Biochemist: What surface does this minibinder cover? The target is a DUF86 domain-containing protein from Cytophagales.

Target sequence: MDNQEIINQHLVRIVDLLGEVLAQVKGMDYQTFESNEQVKDTVYENLQEIGQAADELTRHNTFPEDLEVIANLKNFNGATYNQVTETNHQMVFGVIQNDFEEIIDIITEHELYQNRLS

Starting binder: SEEEELSEEEIEEKKEELKAFAEQLLEEYKSGKIDEEVFNDLKNLARFHMRMTGSEELEEYFDEVWEEIERRLQ

Computed backbone of the complex, before any changes:
């Protein structure tokens, strides 16, 4: 597979999934998120896909320093692993609520992503 | 990125939250509820979150907390 096609696939997938996760928890406080098993299951499934896409991207490529955010997304692989505890839920929700909008902006405003869409 | 500075109260609140998080994470790891991969990924996610605040004080506090956690893993 063309290396550029792999990059494009996973960048678009990551951005779409980040946006979907942000939309899924929009307007929730932590207590609502923690008590809603259906929302949690869907969110964690999407976060796991984000982590896997980030892992695939960083396995095949070195990214510019201003996209190191992608390497940090790999941490969702372990943070969403089976038997996720209450400790995971608090940190995961905090990252979604406080950091995802900026993460999306960093990626989508980068020339690597922009050149893809044109 | 946000250029908003955190107040002293907000910084202290995040420090308390981080310390509580680290204590609970350590206990879950030592009890076998989570494995090393989960432990390290959650640690790194917390570091990333502190970095995203833009506060050098919170980043330094993360390092202090984690040095203590490492000592207690022995």
């Amino acid at each position: 597979m063309d290396n550029q096609e792999i990059i494009n696939q996973h960048l678009v997938r990551i951005v779409d999934l980040l946006g979907e996760v942000l939309a899924q928890v929009k307007g929730m406080d932590y207590q609502t998120f923690e008590s809603n098993e259906q929302v949690k299951d869907t969110v964690y499934e999407n976060l796991q896909e984000i982590g896997q896409a980030a892992d695939e991207l960083t396995r095949h490529n070195t990214f510019p320093e201003d996209l190191e955010v992608i390497a940090n997304l790999k941490n969702f692989n372990g943070a969403t692993y089976n038997q996720v505890t209450e400790t995971n839920h608090q940190m995961v929700f905090g990252v979604i609520q406080n950091d995802f909008e900026e993460i999306i902006d960093i990626i989508t405003e980068h020339e690597l992503y922009q050149n893809r869409l044109s | 990125s946000e250029e908003e500075e955190l107040s002293e109260e907000e910084i202290e609140e995040k420090k308390e939250e981080l310390k509580a998080f680290a204590e609970q994470l350590l206990e879950e790891y030592k009890s076998g509820k989570i494995d090393e991969e989960v432990f390290n990924d959650l640690k790194n996610l917390a570091r990333f979150h502190m970095r995203m605040t833009g506060s050098e004080e919170l980043e330094e506090y993360f390092d202090e907390v984690w040095e203590e956690i490492e000592r207690r893993l022995q």

Structural biologist: A mostly helical face, where target Val69, Phe76, Met91, Val95 and Ile103 offer hydrophobic surface. The loop around Tyr81 and Thr85 lies at one end, and acidic Asp99 and Glu102 at the other. The binder's second helix makes most of the contact. All structures here are computed, and every effect on binding is a model's judgment of the interface, not a measurement. Each round mutates the parent, the best design so far, which only a predicted gain replaces.

Biochemist: The opening round changes binder Phe21 to Ile, Gln24 to Leu and Phe48 to Val. What do the originals touch?

Structural biologist: Phe21 rests against target Thr87 and Met91, Gln24 hydrogen-bonds to Thr87, and Phe48 covers Val69, Asn72 and Ile103. The result is a large predicted loss, and the variant cannot be placed reliably. Shrinking both aromatics probably removes needed packing, but no mutation is isolated.

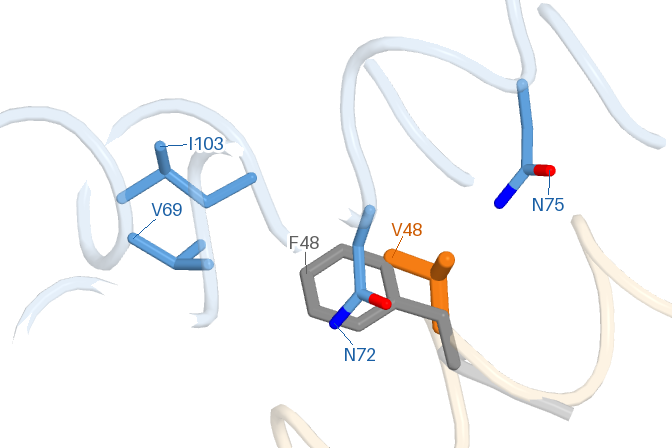
Phe48 to Val near target Val69, Asn72 and Ile103, with the old side chain gray, the new one orange and target residues blue. These views use one predicted model apiece and draw its polar contacts as dashes; a bond that most other predictions lack is treated as absent in the text.

Biochemist: What about Glu28 to His? The glutamate hydrogen-bonds to target Thr85 and Thr87.

Structural biologist: Predicted binding is essentially unchanged, so the parent stays. Histidine leans on Thr87 without those hydrogen bonds, suggesting they are dispensable here.

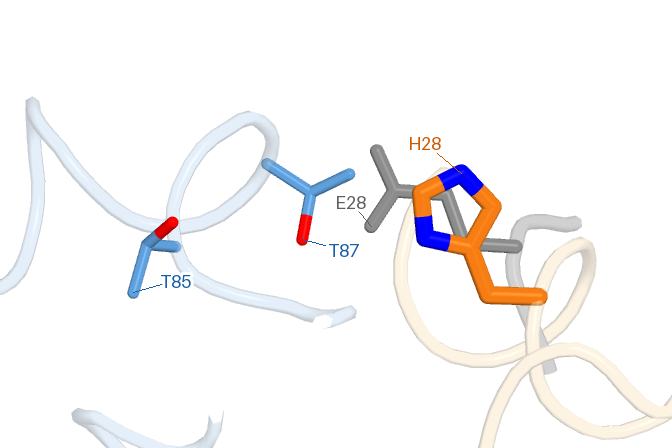
Glu28 to His beside target Thr85 and Thr87.

Biochemist: Next is Asp41 to Ile. The aspartate touches target Asn75 and hydrogen-bonds to the Gly78 backbone.

Structural biologist: That is less likely to bind, by the model. Isoleucine keeps only the Gly78 contact, and binder Val38 loses target Tyr81. Exposed backbone probably favors a polar partner, which a hydrocarbon cannot be.

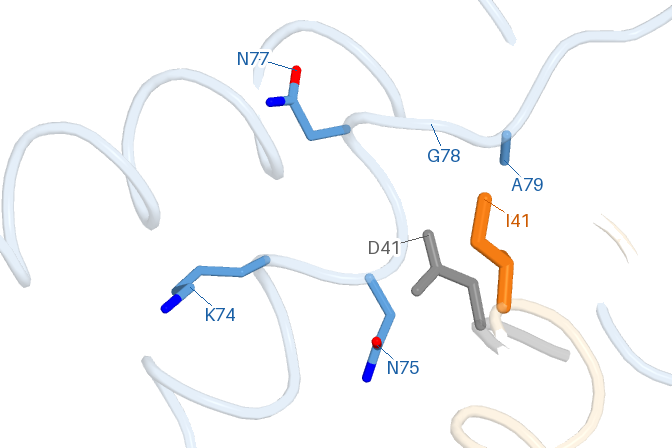
Asp41 to Ile near target Asn75 and Gly78.

Biochemist: Met52 lies against target Asp99 and Glu102. How does Met52 to Lys fare?

Structural biologist: It brings a large predicted loss. Lysine keeps those neighbors and adds a salt bridge to Glu102, so the contacts don't explain it. Perhaps stripping water from the charge costs more than the pairing returns.

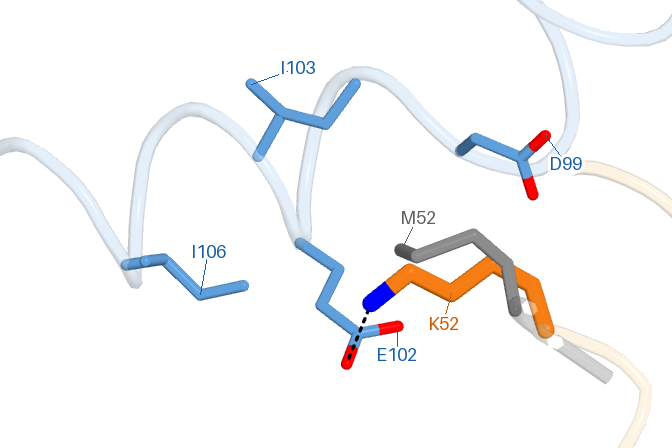
Met52 to Lys near target Asp99 and Glu102.

Biochemist: And Leu25 to Met with Leu45 to Phe? Leu25 grazes target Thr87, while Leu45 sits against Phe76, Met91 and Val95.

Structural biologist: The pair is less likely to bind, by the model. Met25 has no lasting contact. Phe45 additionally reaches target Ala79 and Val92, but binder Leu42 loses Asn88 and binder Ala46 loses Met91. The ring may push its neighbors away, though either mutation could be responsible.

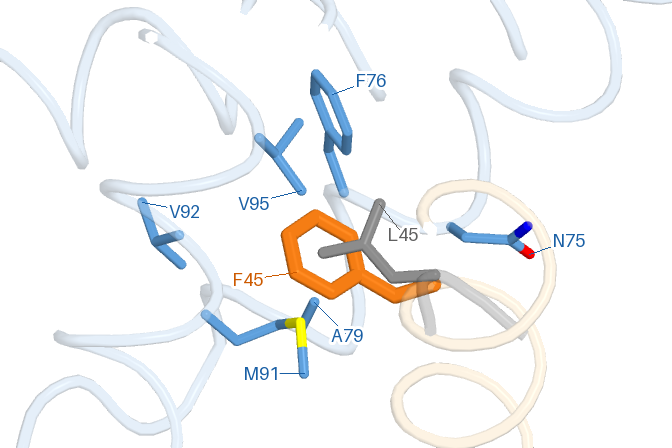
Leu45 to Phe among target Phe76, Ala79, Met91, Val92 and Val95.

Biochemist: Now Leu25 to Val, Asn44 to His and Leu45 to Val. The leucines sit as before, and Asn44 brushes target Asn75.

Structural biologist: The predicted loss is large. Val25 makes no stable contact, and His44 and Val45 both meet Asn75. Valine seems too short for the hydrophobic patch Leu45 reaches, although the other mutations may contribute.

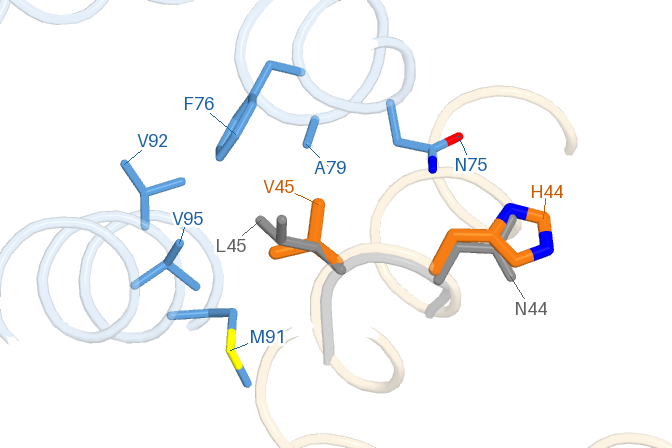
Leu45 to Val and Asn44 to His near target Asn75, Phe76 and Met91.

Biochemist: What does Met52 to Arg do, in the spot against target Asp99 and Glu102?

Structural biologist: It gives a predicted loss, milder than lysine's. Arginine also forms a salt bridge with Glu102. Despite the acidic neighbors, this position appears to prefer an uncharged chain.

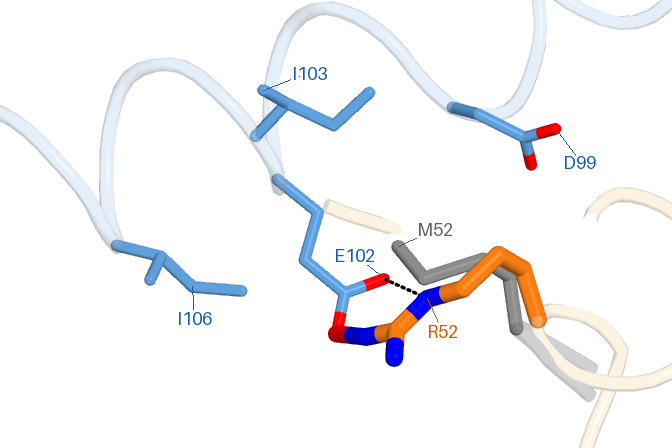
Met52 to Arg near target Asp99 and Glu102.

Biochemist: Then come Glu28 to Met, Asp41 to Glu and Leu42 to Lys. Glu28 bonds to target Thr85 and Thr87, Asp41 bonds to Gly78, and Leu42 contacts Ala79 and Asn88.

Structural biologist: By the model, this is far less likely to bind, and no dependable arrangement emerges. Burying a charge in place of Leu42 is one plausible cause; lengthening Asp41 is another.

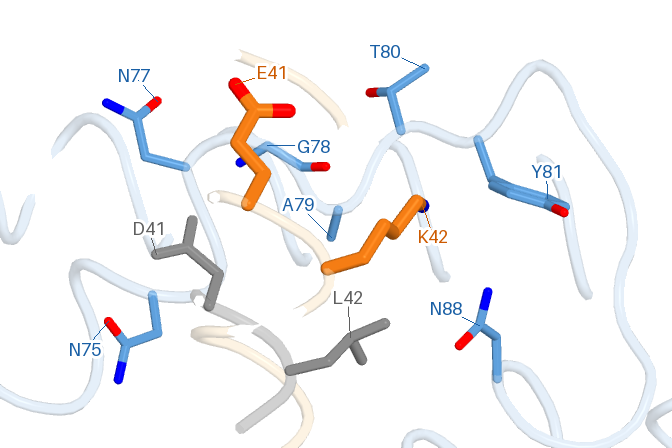
Asp41 to Glu and Leu42 to Lys near target Gly78, Ala79 and Asn88.

Biochemist: How about Ala46 to Glu with Met52 to Val? Ala46 touches target Met91, and Met52 spans Asp99 and Glu102.

Structural biologist: Together they cause a large predicted loss. Glu46 only skims Met91, and Val52 keeps just Asp99. A charge may suit the methionine surface poorly, and valine probably lacks reach.

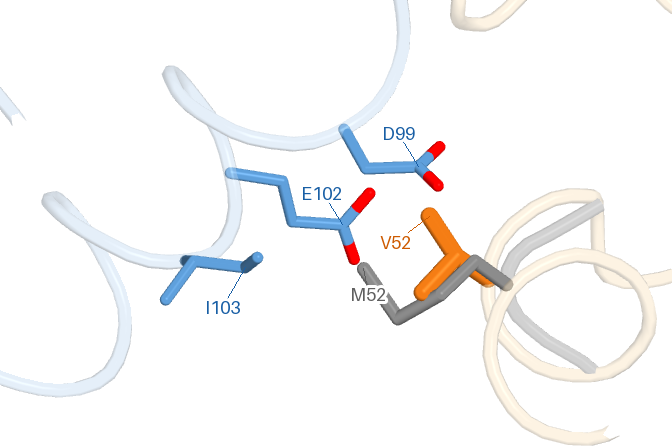
Met52 to Val near target Asp99, Glu102 and Ile103.

Biochemist: Take Glu28 to Tyr, Leu45 to Glu and Ala46 to Gly. Glu28 bonds to the target threonines, and both Leu45 and Ala46 contact target Met91.

Structural biologist: This variant is much less likely to bind, by the model, which finds no convincing placement. Glutamate would put charge against a hydrophobic patch and glycine can loosen a helix, but their effects aren't separable.

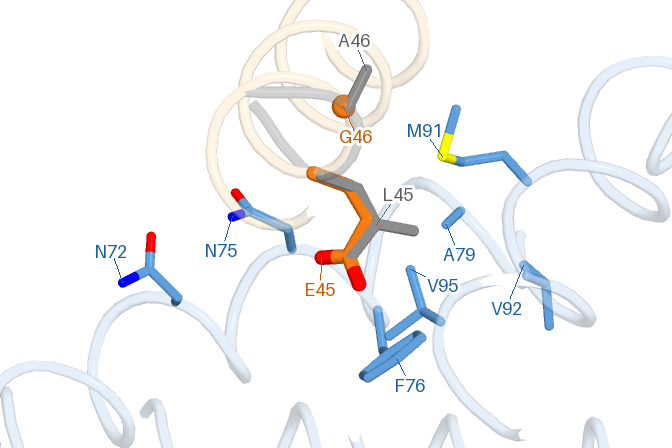
Leu45 to Glu and Ala46 to Gly, overlaid on the parent's pose, near target Phe76, Met91 and Val95.

Biochemist: Next are Glu2 to Asn, Phe21 to Tyr and Asn44 to Arg. Glu2 has no regular partner, Phe21 meets target Thr87 and Met91, and Asn44 grazes Asn75.

Structural biologist: That is a predicted loss. Asn2 brushes target Glu101, Tyr21 adds Asn88, and Arg44 still only grazes Asn75. These contacts offer no clear explanation.

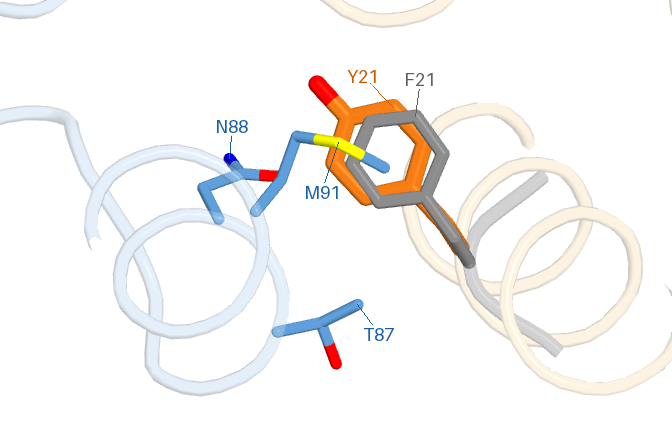
Phe21 to Tyr beside target Thr87, Asn88 and Met91.

Biochemist: And Glu3 to Arg? That residue, in the binder's N-terminal loop, makes no consistent target contact.

Structural biologist: It is more likely to bind, by the model, and becomes the parent. Arg3 forms a salt bridge with target Asp99 and hydrogen-bonds to the Asn98 backbone. Reversing the charge probably suits this acidic region, and a flexible tail can reach it without disturbing the helices.

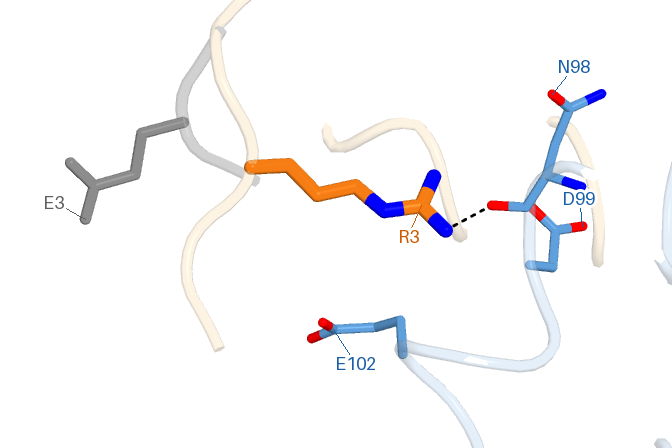
Glu3 to Arg near target Asn98, Asp99 and Glu102.

Biochemist: In this parent, Leu25 rests on target Thr87. What happens with Leu25 to Phe?

Structural biologist: A predicted loss follows. The ring reaches target Asn88 and Met91, and other contacts appear nearby, but binder Leu42 loses Ala79 and binder Ala46 loses Met91. The extra bulk seems to unseat the second helix somewhat.

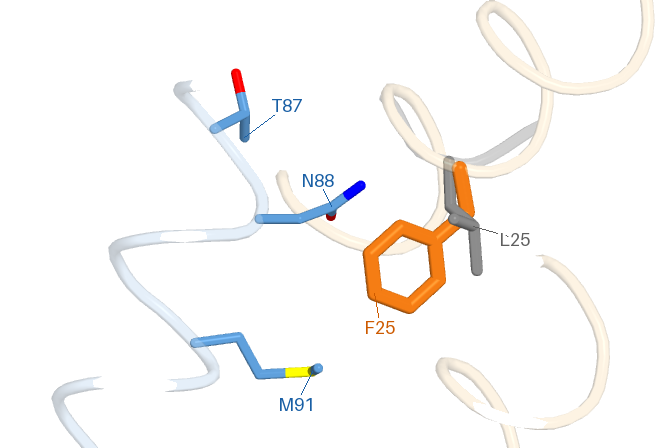
Leu25 to Phe near target Thr87, Asn88 and Met91.

Biochemist: Now Glu2 to Arg and Glu37 to Tyr. Neither glutamate has a lasting target partner.

Structural biologist: This is a predicted gain, and both carry forward. Arg2 forms a salt bridge with target Glu109. Tyr37, on the second helix, lies against Asn77, Gly78 and Tyr81 and hydrogen-bonds to the Gly78 backbone. Glycine's lack of a side chain probably leaves room for the ring, though either mutation could supply the gain.

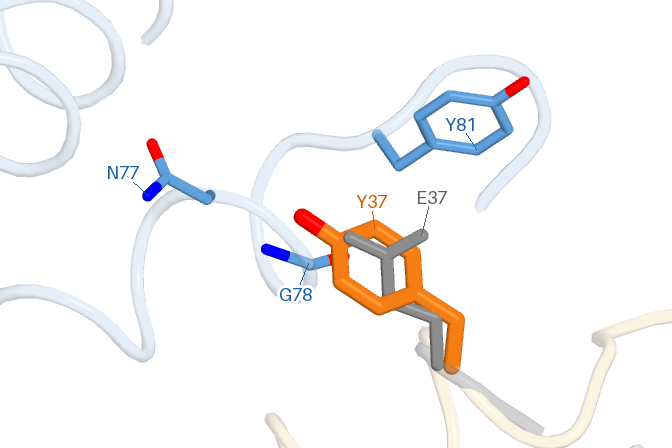
Glu37 to Tyr beside target Asn77, Gly78 and Tyr81.

Biochemist: What of Gln24 to Met, Lys30 to Gln and Ile34 to Lys? Gln24 hydrogen-bonds to target Thr87; the others have no stable contact.

Structural biologist: The model makes this far more likely to bind, so all three enter the parent. Met24 only brushes target Thr87 and Gln90, and Gln30 stays clear. Lys34, in the loop between the first two helices, hydrogen-bonds to Thr85, Asn88 and the Gln83 backbone. Binder Asp35 also bonds to Gln83 through its own backbone, while binder Leu45 and His49 lose Val95. Securing the target's polar loop is the likeliest reason, but Lys34 isn't tested alone.

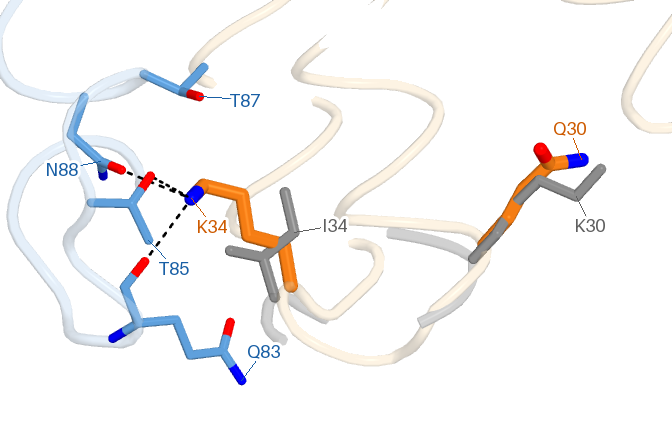
Ile34 to Lys and Lys30 to Gln, with target Gln83, Thr85, Thr87 and Asn88.

Biochemist: Next, Asn44 to Tyr and Phe48 to Ile. Asn44 now sits against target Asn75, and Phe48 covers Val69, Asn72 and Ile103.

Structural biologist: They produce a large predicted loss. Tyr44 keeps Asn75, but Ile48 retains only Asn72, and binder Tyr37 and Val38 lose target Tyr81. Isoleucine probably cannot span the ring's hydrophobic partners, though Tyr44 may share the blame.

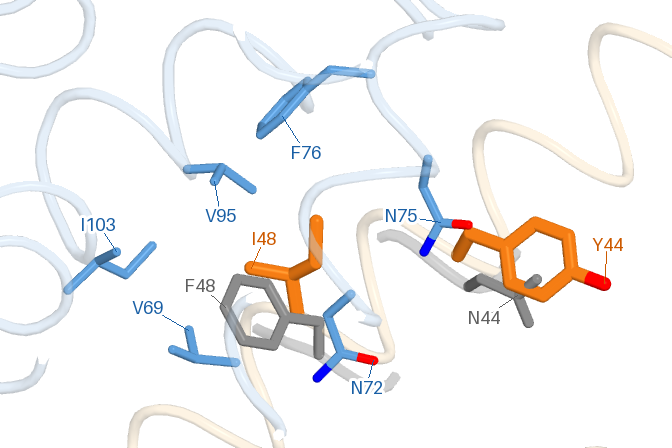
Phe48 to Ile and Asn44 to Tyr near target Val69, Asn72, Asn75 and Ile103.

Biochemist: His49 touches target Asn98 and hydrogen-bonds to Asp99. What about His49 to Gly?

Structural biologist: That alone is far less likely to bind, by the model. Glycine only skims Val95 and Asp99, and distant contacts with target Thr87 and Tyr81 go too. Lost packing, the missing hydrogen bond and a floppier helix may all matter.

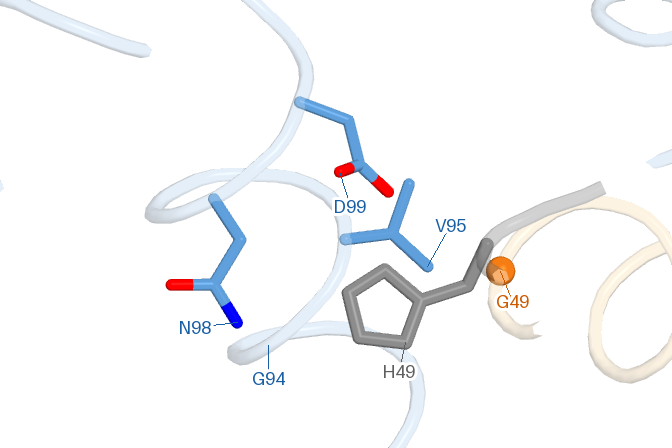
His49 to Gly near target Val95, Asn98 and Asp99.

Biochemist: And Glu28 to Lys with Leu45 to Phe? Glu28 still bonds to target Thr85 and Thr87, and Leu45 now meets Asn75, Phe76 and Met91.

Structural biologist: The predicted loss is large, with no trustworthy pose. Phe45 again appears in a losing combination, consistent with crowding, but Lys28 might also repel the binder's own Lys34.

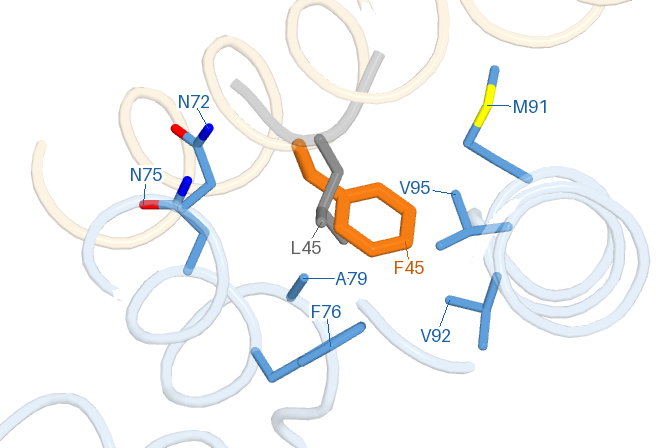
Leu45 to Phe near target Asn75, Phe76 and Met91.

Biochemist: Then Arg3 to Lys, Leu42 to Val and Phe48 to Tyr. Arg3 holds target Asn98 and Asp99, Leu42 meets Ala79, Asn88 and Met91, and Phe48 covers Val69, Asn72 and Ile103.

Structural biologist: This is less likely to bind, by the model. Lys3 merely brushes Glu102, Val42 keeps only Ala79, and Tyr48 loses Ile103. Each conservative swap gives up contact, so any could contribute.

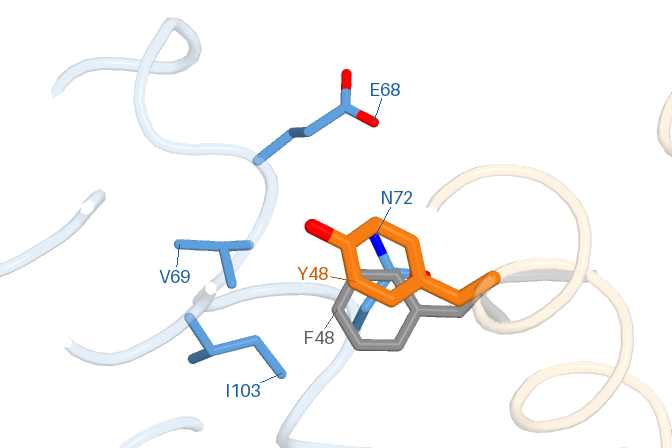
Phe48 to Tyr near target Val69, Asn72 and Ile103.

Biochemist: Which design comes out best overall?

Structural biologist: The one carrying Glu2 to Arg, Glu3 to Arg, Gln24 to Met, Lys30 to Gln, Ile34 to Lys and Glu37 to Tyr. Its interface is confidently modelled, and it is a large predicted gain over the start, although Arg2's salt bridge does not persist.

Final binder: SRREELSEEEIEEKKEELKAFAEMLLEEYQSGKKDEYVFNDLKNLARFHMRMTGSEELEEYFDEVWEEIERRLQ

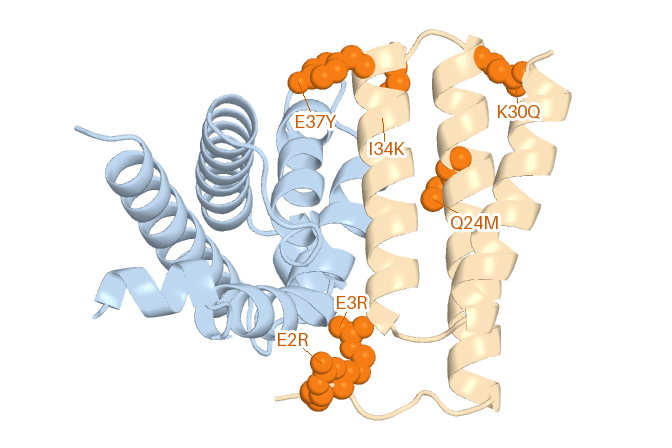
The whole final complex, with the target pale blue, the binder pale orange and side chains that differ from the start as orange spheres.

Biochemist: So what does this target want from a binder?

Structural biologist: The predictions favor keeping the second helix's fit and adding contacts around it. The clearest evidence, from single mutations, supports binder Asp41 against the target's Gly78 backbone, His49 against Asp99, a long uncharged Met52 against Asp99 and Glu102, and Arg3 reaching Asn98 and Asp99.

Combined mutations suggest keeping binder Leu42, Leu45 and small Ala46 around target Met91, with Phe21 nearby and Phe48 across target Val69 and Ile103. At the target's loop, they favor a long hydrogen-bond donor like binder Lys34 and an aromatic like binder Tyr37. Binder position 28 tolerates histidine.

The predictions argue against shortening the central hydrophobic side chains, putting charge at binder positions 42, 45, 46 or 52, forcing phenylalanine into 25 or 45, and placing glycine in the contact helix.